# A nanobody against a bacterial DUF1844 protein

An exposed methionine, lying beside leucines on a helix, marked the binding site on this target, a bacterial DUF1844 domain-containing protein. All structures and binding changes described here were computed, not measured.

Target sequence: MEEKLEDKELFKIMFMQLIYTLQNAAVMQLGKVMNPMTNKIEKNLEQAKGTIEMLRMLKAKTAGNLEKQEQEMLDQVVLMLQLNYADEVARDKKNAELKPEVKKEEEKK

Starting nanobody: DVQLQESGGGSVQAGGSLTLSCTASGLDVGFFNIGWYRQAPGKERELIATITGRGMPGYKDSVQGRFIITRDNTGDNTKSTVTLQMNRLKPEDTAVYYCNTWSLRTFEQTWGQGTRVTVSS

Numbering runs sequentially along each chain, not by an antibody scheme. The nanobody's CDR1 and CDR3 met that methionine, the target's M80, while CDR2 lay over the target's L83 and D87. Each mutant carried nanobody substitutions and was compared with the incumbent, the best design up to that point.

## 1. L104→K

In CDR3, L104 packed against the target's V27 and M80, and its backbone hydrogen-bonded to Q23. Predicted affinity following L104→K turned out lower. The mutant had no reliable pose, probably because a charged amine is costly to bury against valine and methionine.

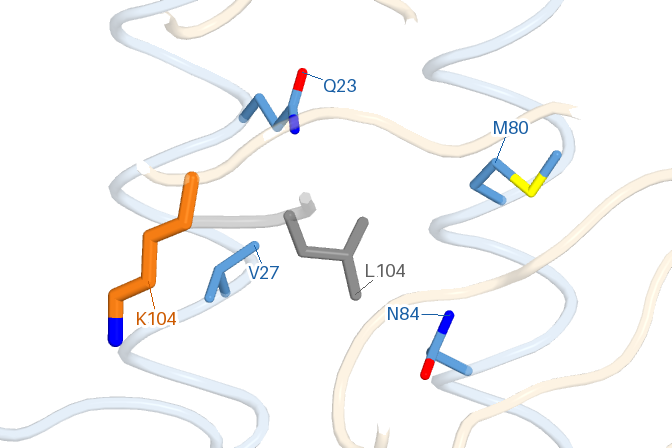
L104→K overlaid on the earlier pose near target Q23, V27 and M80, with the old side chain gray, the new one orange and target residues blue. Here and below, any dashes link polar atoms that lie close in one sampled model; the description keeps to bonds found in a majority of the models.

## 2. R54→I/G58→T

In CDR2, R54 formed salt bridges with the target's D87 and E88, packed on R91, and lay near the like charges of K32 and R91. G58 grazed the target's L83. The predicted effect of the pair was weaker binding. No clear pose emerged. Isoleucine cannot pair with acids, though the added bulk at 58 may also have mattered.

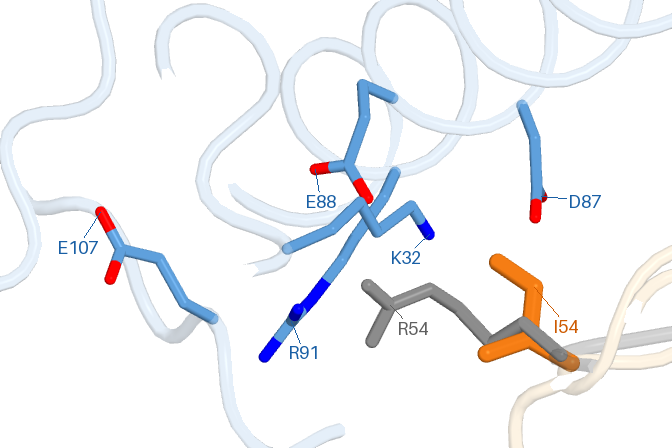
R54→I overlaid on the earlier pose near target D87, E88 and R91.

## 3. T52→D/R54→Y/F107→L

CDR2's T52 touched the target's L83 and N84 and hydrogen-bonded to D87, a salt-bridge partner of the binder's R54. CDR3's F107 rested on the target's Y20, Q23 and N24. This mutant was predicted to be a worse binder than the incumbent. Its placement was uncertain. Adding an acid beside the target's D87 while removing an arginine plausibly caused repulsion.

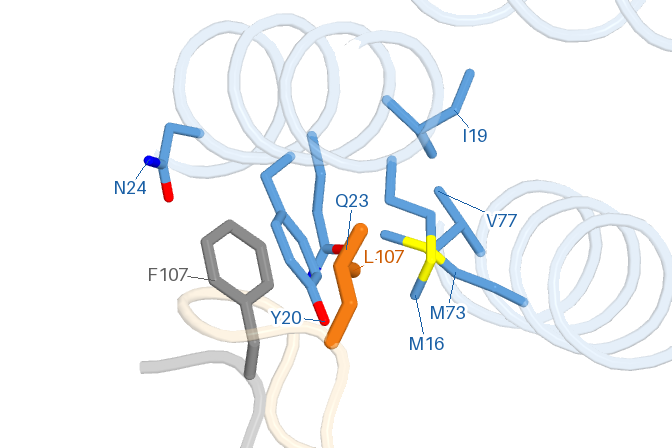
F107→L overlaid on the earlier pose near target Y20, Q23 and N24.

## 4. N33→F/N100→L/F107→Q

CDR1's N33 packed on the target's M80 and hydrogen-bonded to N84. In CDR3, N100 had no lasting contact, and F107 lay against the target's Y20, Q23 and N24. With these substitutions, modelled binding weakened. No dependable pose was found. Phenylalanine at 33 could not have kept the side-chain hydrogen bond, but no substitution could be singled out.

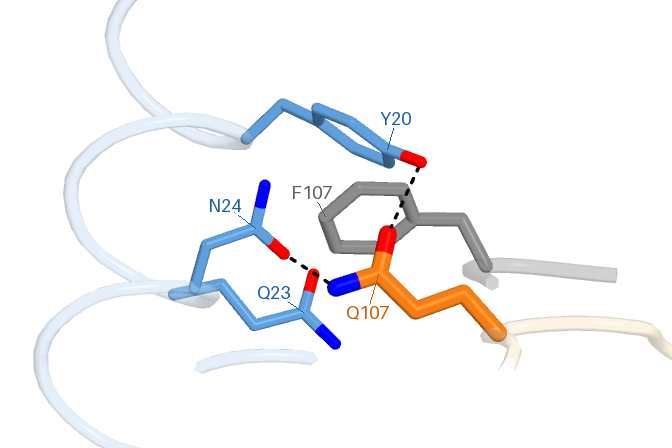
F107→Q beside target Y20, Q23 and N24.

## 5. T50→I/M56→K

In CDR2, T50 brushed the target's L83, while M56 covered L83, A86 and D87. Computed affinity following T50→I/M56→K came out lower. Lysine might have paired with the target's D87, but without a trustworthy pose there were no contacts to explain the result.

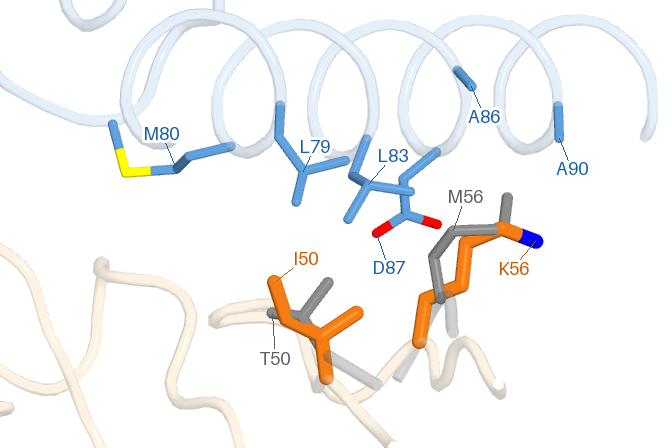
T50→I/M56→K near target L79, L83, A86 and D87.

## 6. N33→Q

The binder's N33, which touched the target's M80 and hydrogen-bonded to N84, was lengthened by one methylene. The expected effect was stronger binding, and the mutant became the incumbent. Q33 kept the same contacts, while the binder's L104 lost its packing on the target's V27. The contacts did not explain the gain, though a longer amide may have reached its partner more comfortably.

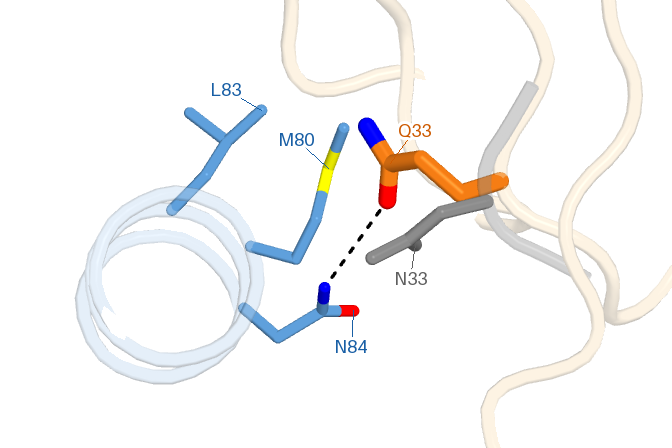
N33→Q beside target M80, L83 and N84.

## 7. R54→Q

The incumbent's R54 packed on the target's D87 and R91 and formed a salt bridge with E88, still close to K32 and R91. The R54→Q mutant was expected to bind the target less well than the incumbent. It had no settled pose. This lone substitution suggested that arginine's charge or reach was worth more than relief from the nearby positive charges.

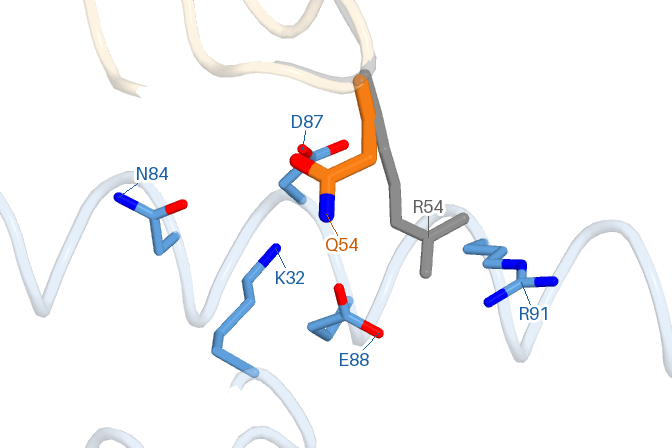
R54→Q overlaid on the earlier pose near target K32, D87, E88 and R91.

## 8. R54→A/F107→L

The binder's R54 lay among the target's D87, E88 and R91, and F107 packed on the target's Y20 and Q23. With both side chains made smaller, predicted binding weakened. The complex could not be placed with confidence. Losing the arginine may have sufficed, so little could be concluded about leucine at 107.

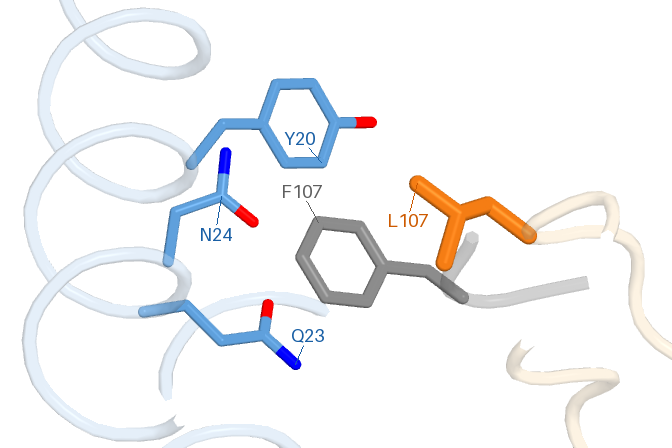
F107→L overlaid on the earlier pose beside target Y20, Q23 and N24.

## 9. M56→R/W102→F/F107→Q

The binder's M56 touched the target's L83 and D87. In CDR3, W102 packed on the target's Q76 and M80, and F107 on Y20 and Q23. Predicted affinity following these substitutions turned out much higher, and the mutant became the incumbent.

R56 packed along the target's L83, A86 and D87 and formed a salt bridge with D87. F102 kept M80 but left Q76, against which the binder's framework residues Y37 and L47 now packed; L47's backbone also hydrogen-bonded to the target's E72. Q107 rested on the target's Y20 and hydrogen-bonded to Y20, Q23 and N24.

The new polar side chains seemed well matched to their partners, and the smaller ring may have let the framework settle closer. The credit belonged to the set, especially as Q107 had also appeared in the losing fourth mutant.

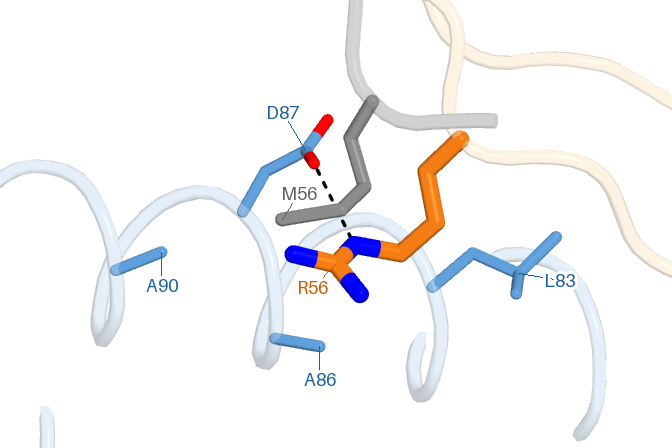
M56→R beside target L83, A86 and D87.

## 10. Q33→R/G58→L

The binder's Q33 touched the target's M80 and hydrogen-bonded to N84, while G58 skimmed L79 and L83. The computed effect of this pair was much weaker binding. No credible pose remained. Either a charge beside the methionine or a bulky side chain in place of glycine could have disturbed the fit.

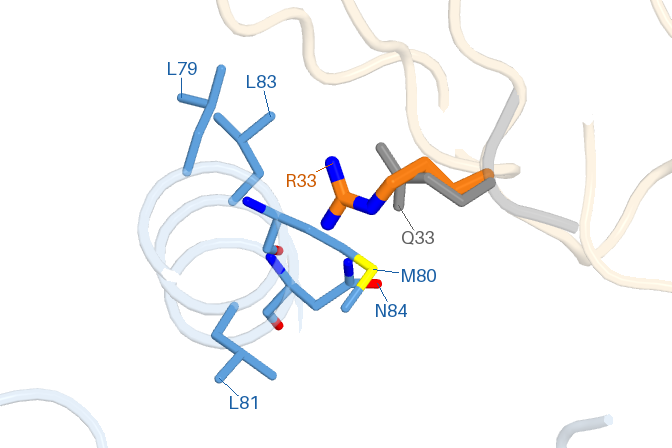
Q33→R overlaid on the earlier pose near target M80, L83 and N84.

## 11. Q33→D/Q107→F

Both binder glutamines made hydrogen bonds, Q33 to the target's N84 and Q107 to Y20, Q23 and N24. This mutant was modelled as a far worse binder than the incumbent. Its pose was unresolved. Phenylalanine could not make the side-chain hydrogen bonds at 107, and aspartate may have been unwelcome beside the target's M80.

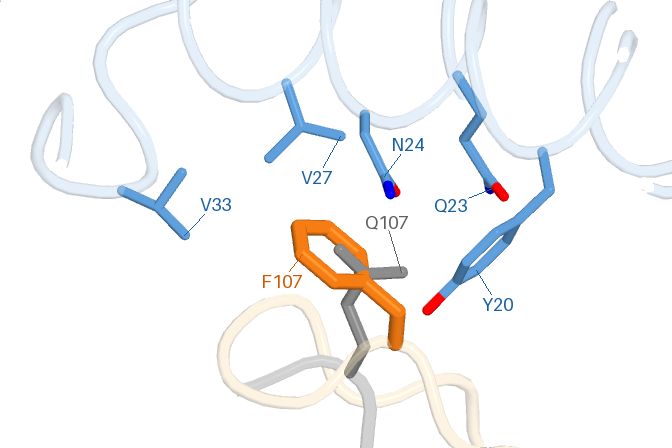
Q107→F near target Y20, Q23, N24 and V27.

## 12. Q33→L/R54→Y

The binder's Q33 met the target's M80 and N84, and R54 paired with E88 while packing on D87 and R91. With Q33→L/R54→Y, computed binding weakened sharply. No firm pose was obtained. Leucine might suit a methionine neighbor, but the pair removed both an amide and a charge, and either loss could have been responsible.

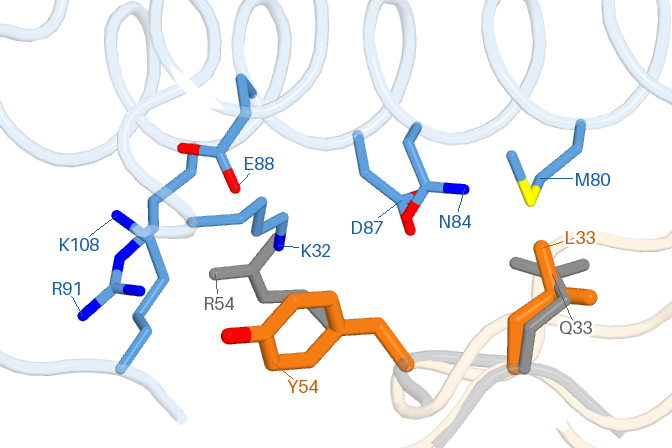
Q33→L/R54→Y overlaid on the earlier pose near target M80, N84, D87, E88 and R91.

## 13. R56→T/G58→L/L104→A

The binder's R56 formed a salt bridge with the target's D87, and G58 lightly touched L79 and L83. L104 by now packed on the target's V27, K32 and N84. Expected affinity following these substitutions was far lower. The mutant lacked a convincing pose, probably because shortening 56 and 104 removed both charge pairing and packing, although leucine at 58 was also suspect.

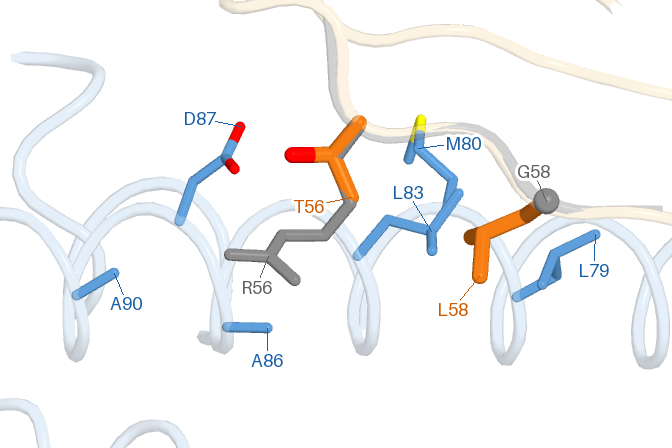
R56→T/G58→L overlaid on the earlier pose near target L79, L83, A86 and D87.

## 14. F31→P/G58→Y/L104→F

CDR1's F31 had no steady contact. The binder's G58 grazed the target's L79 and L83, and L104 lay against V27, K32 and N84. The predicted effect of the three substitutions was much weaker binding.

The pose shifted. P31 brushed the target's K32, Y58 packed on L83, and F104 met N24, V27 and V33. The binder's F32, F102 and Q109 gained contacts with the target's V27, Q23 and Q76, respectively. However, the binder's L47 lost the target's E72 and Q76, and T50 lost L79. The larger rings may have levered the framework away from the helix.

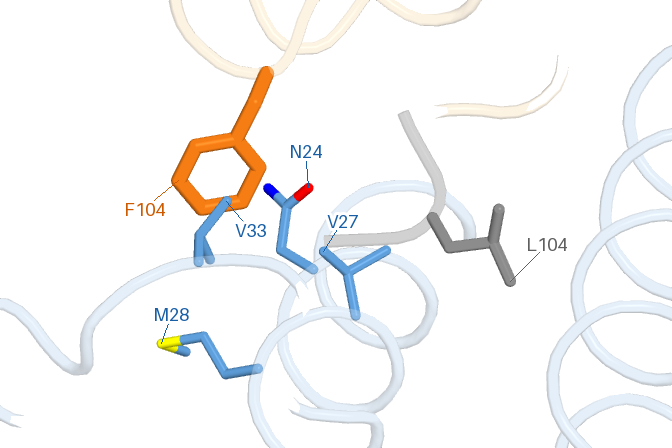
L104→F near target N24, V27 and V33, with the old binder overlaid on the new pose.

## 15. T52→F/R54→G/R56→M

The binder's T52, R54 and R56 all touched the target's D87, T52 through a hydrogen bond and R56 through a salt bridge. This mutant was predicted to bind far less well than the incumbent. It adopted a different pose: F52 grazed the target's N24, G54's backbone hydrogen-bonded to Q17, and M56 made no lasting contact. Stripping these polar groups from CDR2 apparently removed its anchor.

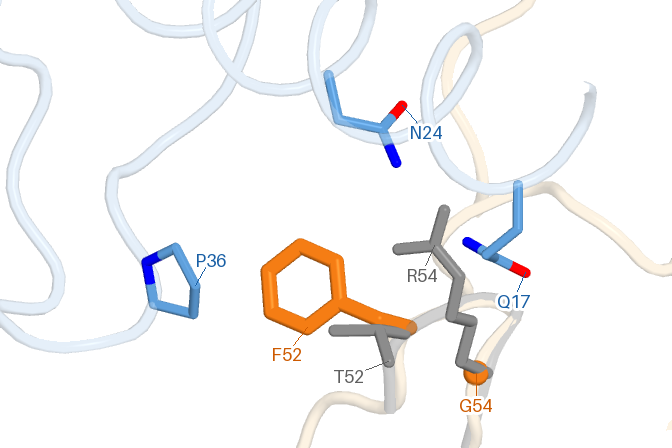
T52→F/R54→G near target Q17 and N24, with the old binder overlaid on the new pose.

## 16. F31→Y/P57→A

The binder's F31 made no stable contact, and CDR2's P57 only brushed the target's L83. With F31→Y/P57→A, modelled binding improved, and the mutant became the incumbent. Y31 still had no steady partner, A57 still brushed L83, and the binder's R54 lost its salt bridge with the target's E88. The contacts did not account for the gain; a subtle change in loop shape was one possibility.

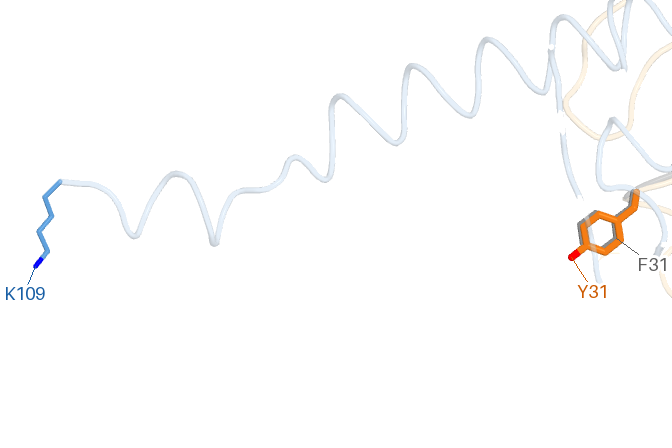
F31→Y, shown with target K109.

## 17. Y31→F/Q33→D/Q107→F

The binder's Y31 had no steady partner. Q33 touched the target's M80 and hydrogen-bonded to N84, while Q107 packed on Y20 and hydrogen-bonded to Q23. Predicted affinity following these substitutions turned out much lower.

F31 also had no steady partner. D33 kept the bond to the target's N84 but lost M80, and F107 traded Y20 and Q23 for N24 and V27. Together with the eleventh mutant, this suggested that at least one of the glutamines mattered.

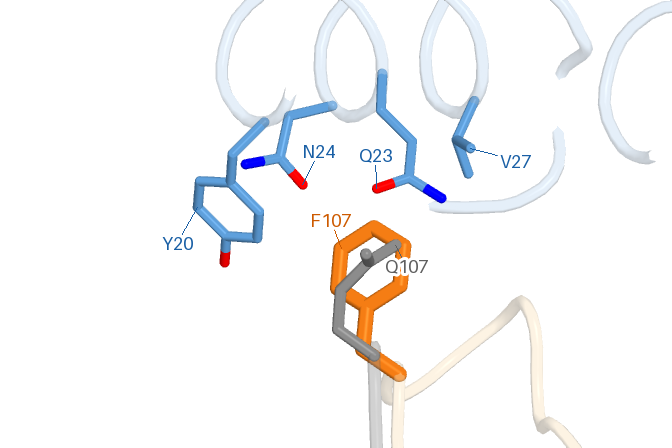
Q107→F beside target Y20, Q23, N24 and V27.

## What the predictions favored

The best design was the sixteenth mutant, carrying F31→Y/N33→Q/M56→R/P57→A/W102→F/F107→Q. It had a confidently modelled interface and was predicted to bind far better than the start.

Final nanobody: DVQLQESGGGSVQAGGSLTLSCTASGLDVGYFQIGWYRQAPGKERELIATITGRGRAGYKDSVQGRFIITRDNTGDNTKSTVTLQMNRLKPEDTAVYYCNTFSLRTQEQTWGQGTRVTVSS

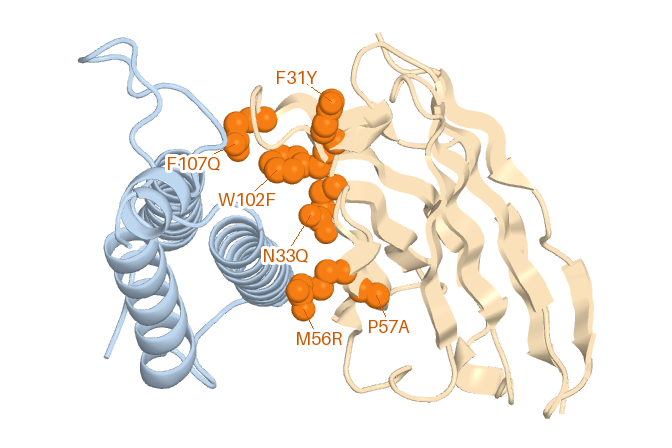
The final complex, with the target pale blue, the binder pale orange and side chains that differ from the start as orange spheres.

At the center, the predictions favored glutamine at binder position 33, packing on the target's M80 and hydrogen-bonding to N84, with F102 also against M80. Around the target's D87, they favored a hydroxyl at binder position 52 and arginines at 54 and 56. CDR3 did best with leucine at 104, against the target's V27, and glutamine at 107, facing Y20 and Q23. The framework contributed too: the binder's Y37 and L47 met the target's Q76, T50 packed on L79, and K60 formed a salt bridge with E72.

Only Q33, R54 and L104 were supported by single substitutions; the other preferences came from combinations or contacts. Every mutant that replaced the binder's R54 or L104, enlarged G58, or put anything but an amide at 33 fared worse. The predictions therefore favored keeping charge away from the target's M80 and V27, keeping polar partners around D87, and avoiding bulk that could lift the framework off the helix.